Side-chain swaps in a minibinder against a YtkA-like protein

The target was a YtkA-like protein from Alphaproteobacteria.

Target sequence: MRVLAFLAGLSAAPALACAPDPDALALTPEATASLVAYATLAPGRLSQPFEMQLVFCGEDAPAIQRVEVSAIMPAHQHGMNYEPVVTALDDGRFSVSGMVFHMPGSWQVQVAAFGDGEPVFYTLEVEAR

Starting binder sequence: MGLEIKKRIEEPNLVIVIVEQEDEDEFRLKVQVKSPNFYFERILKLPTKKQVLSYLNMRLNLLQTGNDIKFKFAGEEDKKKLIKLIKEVIKELE

Computed backbone of the complex, before any changes:
Amino acid sequence: MRVLAFLAGLSAAPALACAPDPDALALTPEATASLVAYATLAPGRLSQPFEMQLVFCGEDAPAIQRVEVSAIMPAHQHGMNYEPVVTALDDGRFSVSGMVFHMPGSWQVQVAAFGDGEPVFYTLEVEAR
Amino acid sequence: MGLEIKKRIEEPNLVIVIVEQEDEDEFRLKVQVKSPNFYFERILKLPTKKQVLSYLNMRLNLLQTGNDIKFKFAGEEDKKKLIKLIKEVIKELE
């Protein structure tokens, strides 16, 4: 009985190196998905380019080969004027540059992840002022 | 160049679904929903027909089970028309 309680408390957690930033927002999958996605972004002032960081968490995150990013304004019937550029970093991490919110209001960020299996689709609601 | 499939509904409060092959390696899928106070659009460049079918089947399942909270239709007839259109596109791609 002495071996049980304290040794279990010191066991290393599985080293899933998925530690999103404290300010990261969880993306909403459009269907059930085991692959969880986080976004870190700070849009700043309208019409100023900003960067978004994407981190995918789960066993299949290293298998992601391509990510597509877009955004729309459901209330205003349009999206971003230019496609952002997505750059792969390390295992399940991507940098997105050239994001521009040119109008105030609610934006729906749209993310699609493509790997060896079925693609996964996400959304994130972001307010721009 | 390849298979070109286009399906459209062109009515004031309805959805447009377009699937066409952009080149030998990519399909362009566009799903668009318009209603008086709502607009949704998703445009994807998908490298394979399998991935096009995967997205369409996912969308169809969400619509048919009432779990597609991203769409705000003007009425149930518009939702039924989108479901019918998606089924027709899936059938043509299979």
């Amino acid at each position: 009985m002495r071996v049980l309680a304290f040794l279990a408390g010191l066991s290393a957690a599985p080293a899933l190196a998925c530690a999103p930033d404290p300010d990261a927002l969880a993306l909403t999958p459009e269907a059930t998905a085991s692959l969880v996605a986080y976004a870190t972004l700070a849009p700043g002032r309208l019409s100023q380019p900003f960067e978004m960081q994407l981190v995918f968490c789960g066993e299949d995150a290293p298998a992601i080969q391509r990510v597509e990013v877009s955004a729309i304004m459901p209330a205003h019937q349009h999206g971003m004027n230019y496609e952002p550029v997505v750059t792969a970093l390390d295992d399940g991490r991507f940098s997105v540059s050239g994001m521009v919110f040119h109008m105030p209001g609610s934006w729906q960020v749209q993310v699609a992840a493509f790997g060896d299996g079925e693609p996964v689709f996400y959304t994130l609601e972001v307010e721009a002022r | 160049m390849g298979l070109e499939i286009k399906k459209r509904i062109e009515e004031p409060n309805l959805v447009i679904v377009i699937v066409e092959q952009e080149d030998e390696d990519e399909f362009r899928l566009k799903v668009q929903v318009k209603s008086p106070n709502f607009y949704f659009e998703r445009i994807l460049k998908l490298p394979t027909k399998k991935q096009v079918l995967s997205y369409l089947n996912m969308r169809l399942n969400l619509l048919q089970t009432g779990n597609d909270i991203k769409f705000k239709f003007a009425g149930e007839e518009d939702k039924k028309k989108l479901i019918k259109l998606i089924k027709e596109v899936i059938k043509e791609l299979e």

All structures and outcomes described here were computed rather than measured, and real binding may differ.

1. The first mutant had arginine in place of the binder's Lys50, a helix residue that only grazed the target's Glu118. It was predicted to bind about as well as the starting design. Arg50 formed a salt bridge with Glu118, while the binder's Arg42 traded a hydrogen bond to the backbone of target Tyr122 for one to that of Val111. An exposed salt bridge often gains little over contact with water, which may explain the result. The swap was not kept.

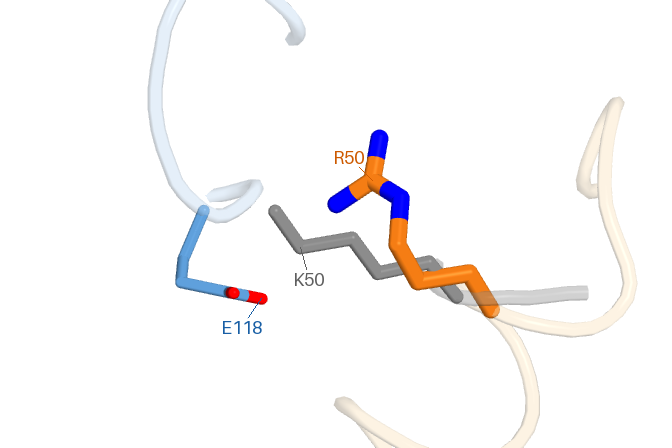
Arginine in place of Lys50 beside target Glu118, with the old side chain in gray, the new one in orange and the target's residues in blue. These views use one predicted model apiece and draw its polar contacts as dashes; only those that persist from model to model count as bonds in the text.

2. Tyrosine was put in place of Met58, which lay in the same binder helix against the target's Ala31 and Phe121. The swap was expected to leave the strength of the complex essentially unchanged. Tyr58 still met Phe121 but no longer Ala31. Elsewhere, the binder's Leu44 reached target Glu68, while its Arg42 and Ser54 lost contacts. Either large side chain could apparently cover Phe121, and the starting design remained the best so far.

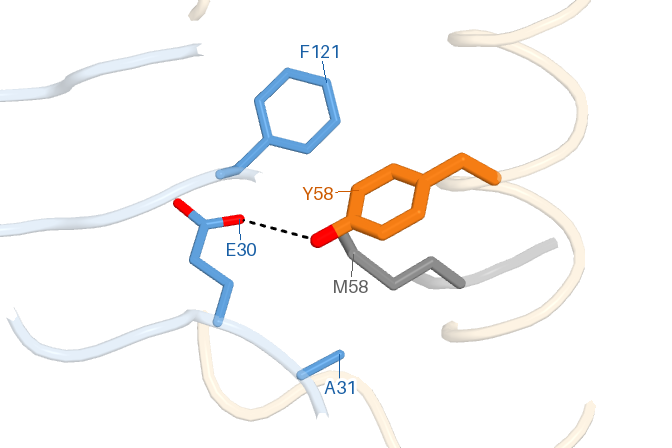
Tyrosine in place of Met58, with target Glu30, Ala31 and Phe121.

3. Leucine was put in place of Tyr39, in the binder's fourth strand. The tyrosine rested against the target's Pro74 and Gln77, and a hydrogen bond joined its backbone to that of Pro74. With this swap applied, predicted binding went down. The mutant could not be placed reliably on the target and was set aside. Aromatic rings stack well against proline, and a branched aliphatic side chain was probably a poor substitute for that flat face.

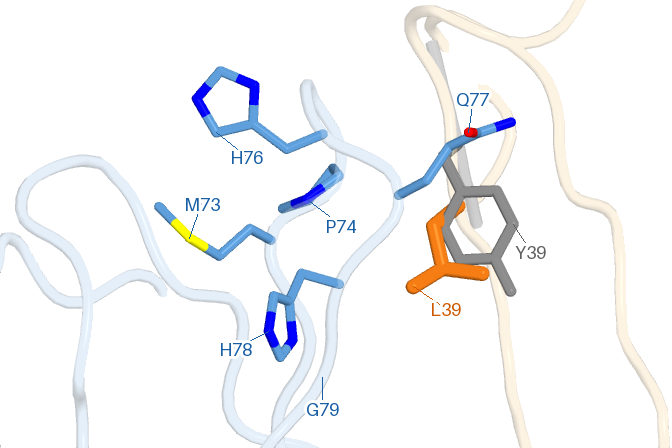
Leucine in place of Tyr39, with target residues including Pro74, Gln77 and His78.

4. The same binder position next received tryptophan in place of Tyr39, changing the ring that met target Pro74 and Gln77. This mutant was predicted to bind far worse than the best design so far. It had no dependable docked arrangement and was discarded. Aromatic character alone was therefore insufficient, and the larger double ring may have been too bulky for the site.

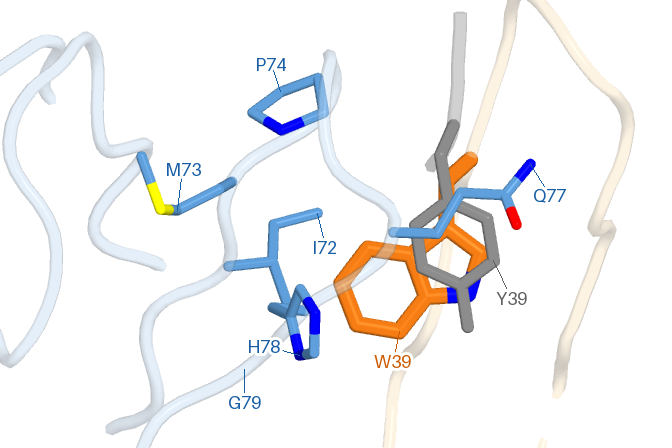
Tryptophan in place of Tyr39, with target residues including Ile72, Pro74 and Gln77.

5. Aspartate was put in place of Arg42, also in the binder's fourth strand. The arginine formed a salt bridge with the target's Glu30, lay along Gln110 and hydrogen-bonded to the backbone of Tyr122. The swap was expected to weaken the complex greatly. No trustworthy binding mode emerged, and Arg42 was retained. Aspartate was probably too short to reach these partners, and its negative charge would have opposed that of Glu30.

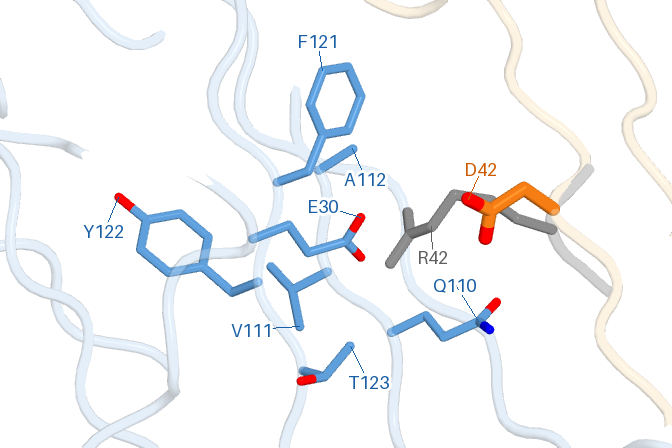
Aspartate in place of Arg42, overlaid on the earlier design's pose, with target residues including Glu30, Gln110 and Tyr122.

6. Threonine was put in place of Leu44, a binder strand residue in contact with the target's Phe121. Once this change was made, predicted binding fell. The mutant's position on the target was uncertain, and it was dropped. Although threonine generally suits strands, it is shorter and more polar than leucine, so it likely covered the phenylalanine ring less well.

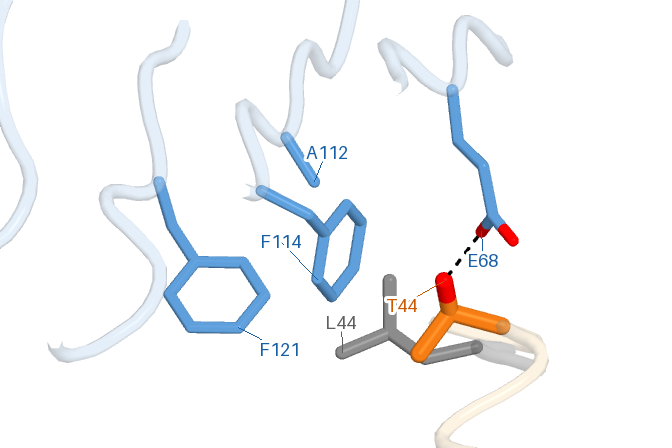
Threonine in place of Leu44, with target Glu68, Ala112, Phe114 and Phe121.

7. Leucine was put in place of the binder's Arg42, the partner of target Glu30, Gln110 and Tyr122. The mutant was predicted to bind worse than the best design so far. It lacked a well-defined pose and was not kept. Leucine could supply neither a salt bridge nor a side-chain hydrogen bond. Its smaller penalty relative to aspartate suggested that losing arginine's reach and polar tip was costly, and that reversing the charge added to the cost.

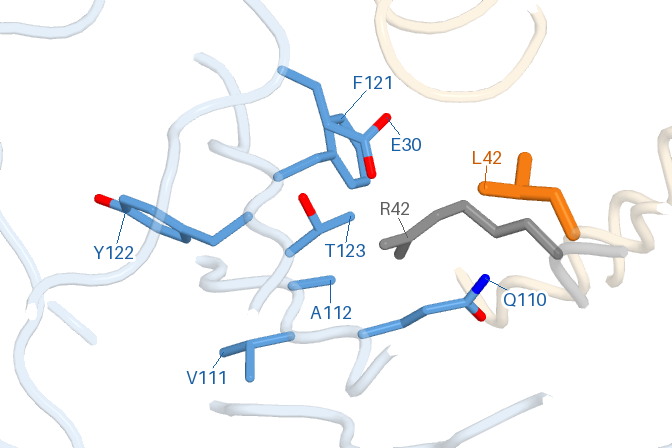
Leucine in place of Arg42, overlaid on the earlier design's pose, with target residues including Glu30, Gln110 and Tyr122.

8. Histidine was put in place of Leu44, the binder's strand contact with target Phe121. The swap was expected to weaken the complex. The docking was again unreliable, and leucine stayed. Histidine and threonine differ in size and shape but are both more polar than leucine, so this position probably needed a hydrophobic side chain.

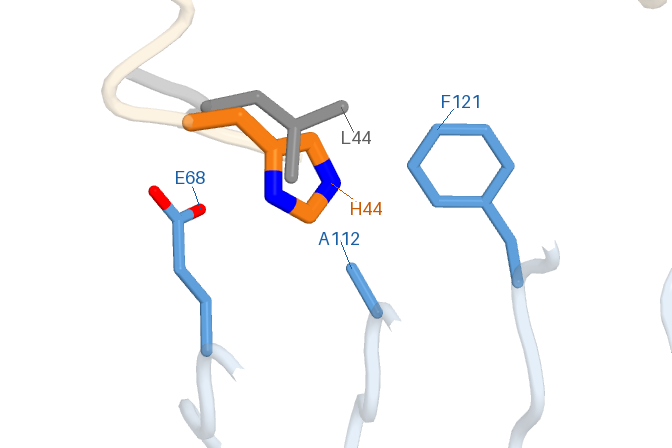
Histidine in place of Leu44, with target Glu68, Ala112 and Phe121.

9. Glutamate was put in place of Lys45, a binder loop residue whose backbone hydrogen-bonded to the target's Arg66 and Glu68. With glutamate there, predicted binding dropped steeply. No convincing pose was found, and the swap was rejected. Glutamate could in principle have made the same backbone bonds, so the likelier cause was a negative charge brought near the target's Glu68 and Glu83.

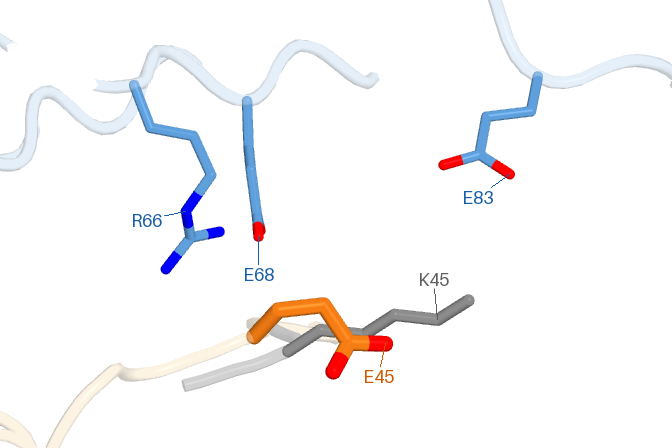
Glutamate in place of Lys45, with target Arg66, Glu68 and Glu83.

10. Arginine was put in place of Leu46, a binder loop residue that leaned on the target's Phe114. This mutant was predicted to bind far better, and it became the best design so far. Arg46 itself only brushed target Arg66. Farther away, the binder's Gln32 and the backbone of its Val33 gained hydrogen bonds to target Gln77, and its Asn37 gained one to the backbone of Ala75. The binder's Arg42 lost its bond to Tyr122. The new side chain's own contacts did not explain the gain, which may have come from a shift in how the binder sat.

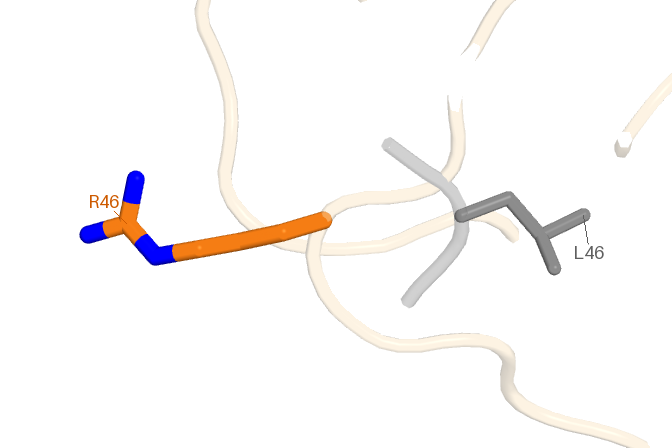
Arginine in place of Leu46, with the old binder overlaid on the new pose and no target residue near enough to be drawn.

11. On the design carrying Arg46, glutamate was put in place of Gln51. This helix residue hydrogen-bonded to the target's Arg66 and touched Phe114. The swap was expected to make little difference to the strength of the complex. Glu51 kept the Phe114 contact and formed a salt bridge with Arg66, but the backbone of the binder's Lys45 lost its bond to that arginine. The gain and loss may have cancelled, and Gln51 was retained.

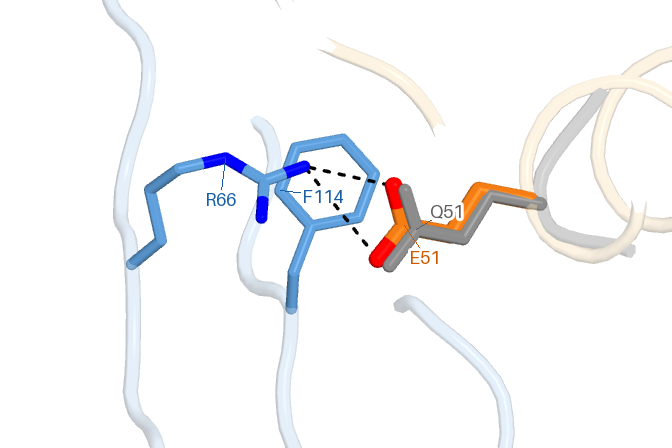
Glutamate in place of Gln51, with target Arg66 and Phe114.

12. Proline was put in place of Tyr55, which extended from the binder's helix onto the target's Phe121. With this swap applied, predicted binding fell sharply. The mutant had no reliable pose and was discarded. Proline removed an aromatic contact, and it also lacks the backbone hydrogen that a helix needs. Lost packing and a distorted helix could both have contributed, and this mutant could not distinguish them.

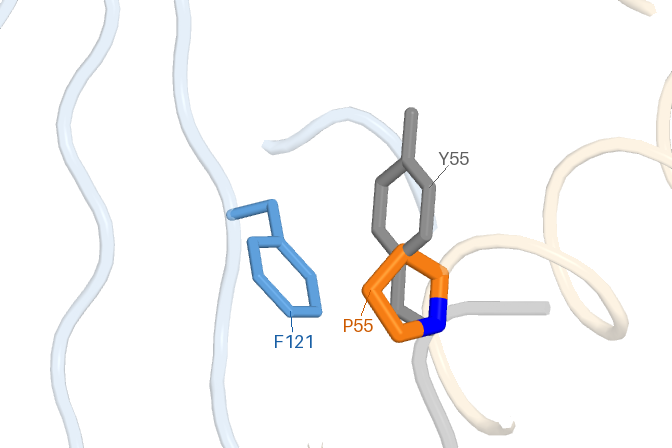
Proline in place of Tyr55, overlaid on the earlier design's pose, with target Phe121.

13. Phenylalanine was put in place of the binder's Tyr39, which now touched target Ile72, Pro74, Gln77 and His78 and still made its backbone bond to Pro74. The mutant was predicted to bind about as well as the best design so far. Phe39 preserved all these contacts, so the hydroxyl group appeared dispensable. Together with the leucine and tryptophan mutants, made on the starting design, this pointed to a preference for a single six-membered aromatic ring. Tyr39 stayed.

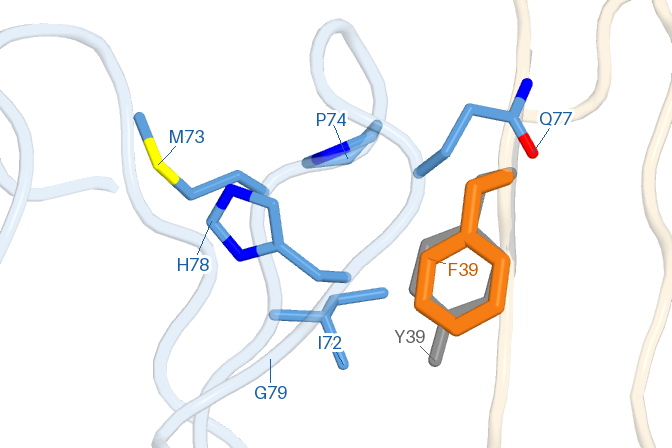
Phenylalanine in place of Tyr39, with target residues including Ile72, Pro74, Gln77 and His78.

14. Arginine was put in place of Glu26, which lay in the binder's third strand and had no persistent contact with the target. The swap was expected to strengthen the complex, and the mutant, carrying both Arg26 and Arg46, became the best design so far. Arg26 sat near the target's Arg66, a pairing of like charges that could not itself explain the gain. The binder's Lys34 and the backbone of Ser35 took over the contact with target Gln77 from Gln32 and Val33. Its Asn37 lost the bond to Ala75, and its Leu44 reached target Phe114. The benefit may have come from this resettling, or from a more positive binder facing a surface rich in glutamates.

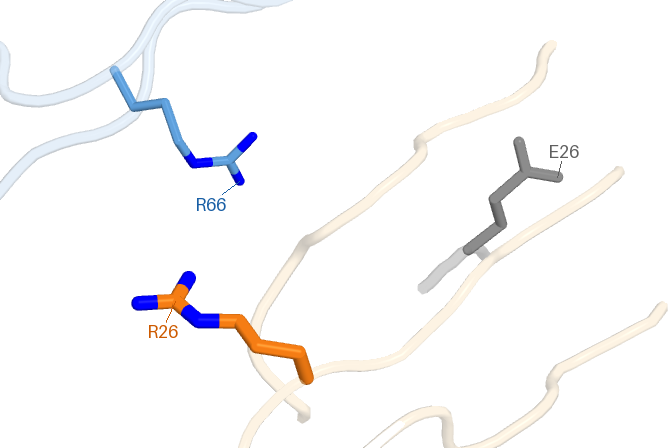
Arginine in place of Glu26, with the old binder overlaid on the new pose and target Arg66 shown.

15. On this new background, aspartate was put in place of Glu41, a binder strand residue whose backbone hydrogen-bonded to the target's Gln110. With the shorter acid, predicted binding stayed level. Asp41 kept the bond, while the binder's Arg42, Lys45 and Lys70 gained contacts with target Ser70, Glu68 and Gln108, respectively. Side-chain length probably mattered little to a contact made through the backbone. The swap was not carried forward.

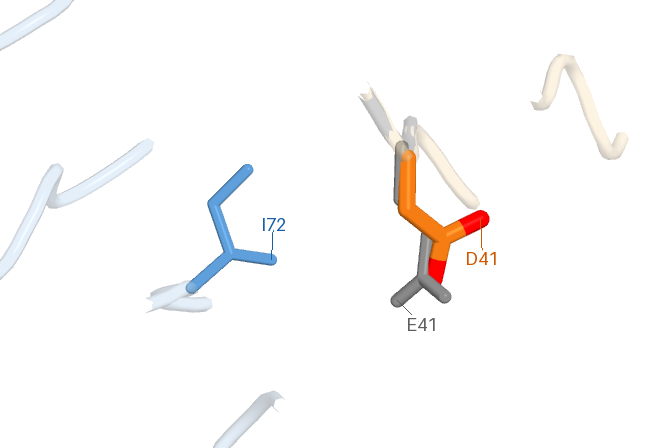
Aspartate in place of Glu41, with target Ile72.

16. Methionine was put in place of the binder's Phe38, a strand residue that by now only skimmed the target's Gln77. The mutant was predicted to bind about the same as the best design so far. Met38 made an equally faint contact, and the binder's Lys70 gained a salt bridge with target Glu30. Unlike its neighbor Tyr39, this residue seemed too peripheral for its ring to matter. Phe38 was left in place.

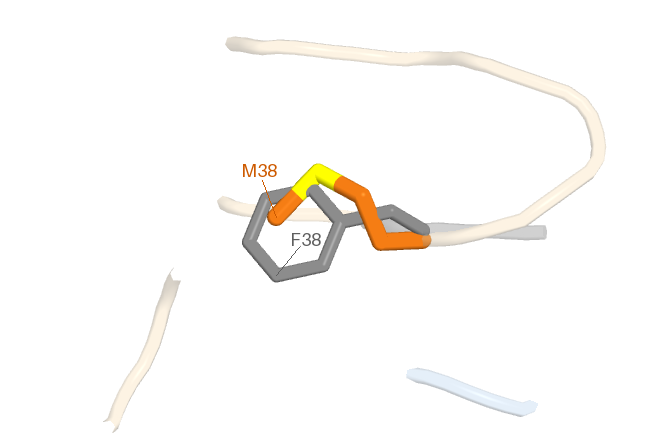
Methionine in place of Phe38, with no target residue near enough to be drawn.

17. Asparagine was put in place of the binder's Glu41, whose backbone was bonded to target Gln110. The swap was expected to leave the complex about as strong as before. Asn41 preserved the bond. With the aspartate result, this suggested that neither the length nor the charge of glutamate was needed here. The best design so far was unchanged.

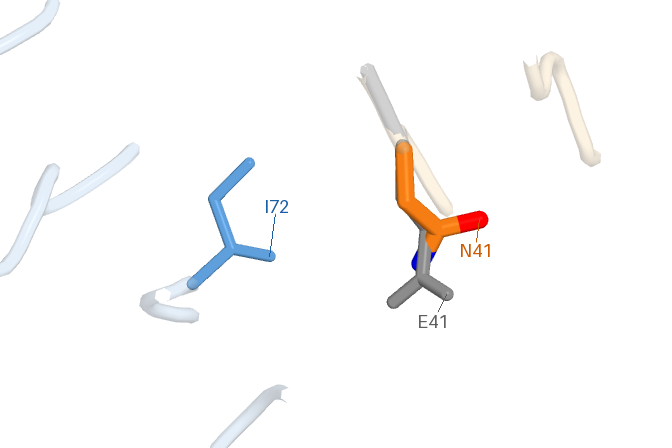
Asparagine in place of Glu41, with target Ile72.

18. Glycine was put in place of Leu62, a binder helix residue in marginal contact with the target's Glu30. With the side chain removed, predicted binding held steady. Gly62 made no lasting contact, while the binder's Lys70 gained a hydrogen bond to target Gln108. The leucine had apparently contributed little to the interface. The swap was not kept.

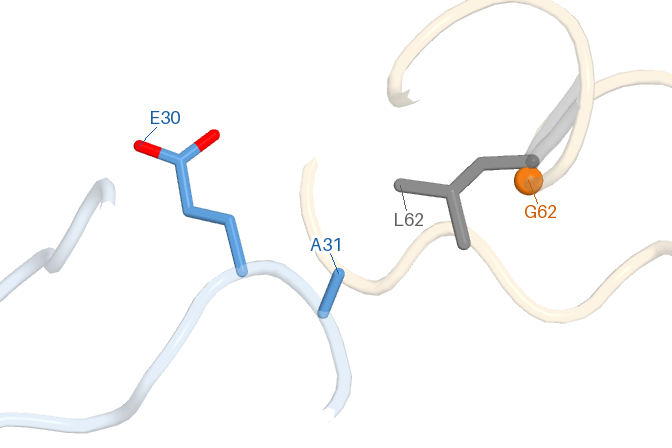
Glycine in place of Leu62, with target Glu30 and Ala31.

The best design overall was mutant 14, with arginine in place of both Glu26 and Leu46. It was predicted to bind far better than the starting design, and its interface was modelled with confidence.

Final binder sequence: MGLEIKKRIEEPNLVIVIVEQEDEDRFRLKVQVKSPNFYFERILKRPTKKQVLSYLNMRLNLLQTGNDIKFKFAGEEDKKKLIKLIKEVIKELE

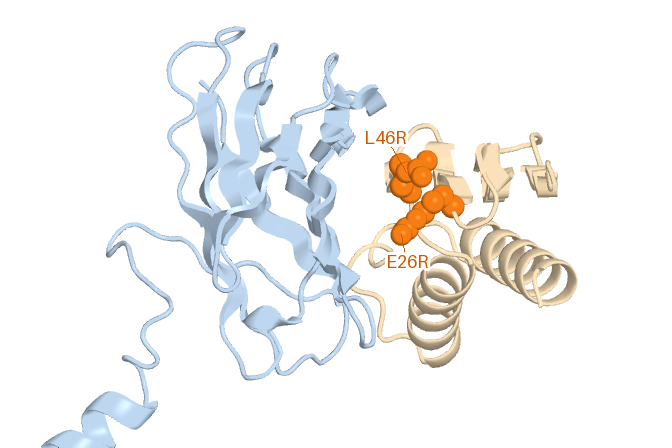
The whole final complex, with the target in pale blue, the binder in pale orange and the changed side chains, Arg26 and Arg46, as orange spheres.

For this target, the predictions favored a binder that covered two nonpolar sites. Target Ile72, Pro74 and Gln77 suited tyrosine or phenylalanine at binder position 39, but not leucine or tryptophan. Target Phe114 and Phe121 suited hydrophobic leucine at 44 over threonine or histidine. Phe121 was also covered by tyrosine at 55, where proline should be avoided, and by methionine or tyrosine at 58.

Around these sites, the predictions favored positive charge. Arginine was preferred at binder position 42, although its final contact was with target Gln110, and the binder's Arg59 supplied the salt bridge to Glu30. Lysine at 45 paired with target Glu83, and an acid at either 42 or 45 was heavily penalized. Arginines at 26 and 46 improved predicted binding for reasons their own contacts left unclear, although the backbone of Arg46 bonded to target Arg66 and Glu68 in the final model. Binder positions 38, 41 and 62 tolerated the swaps tried, and added salt bridges at 50 and 51 brought no clear benefit.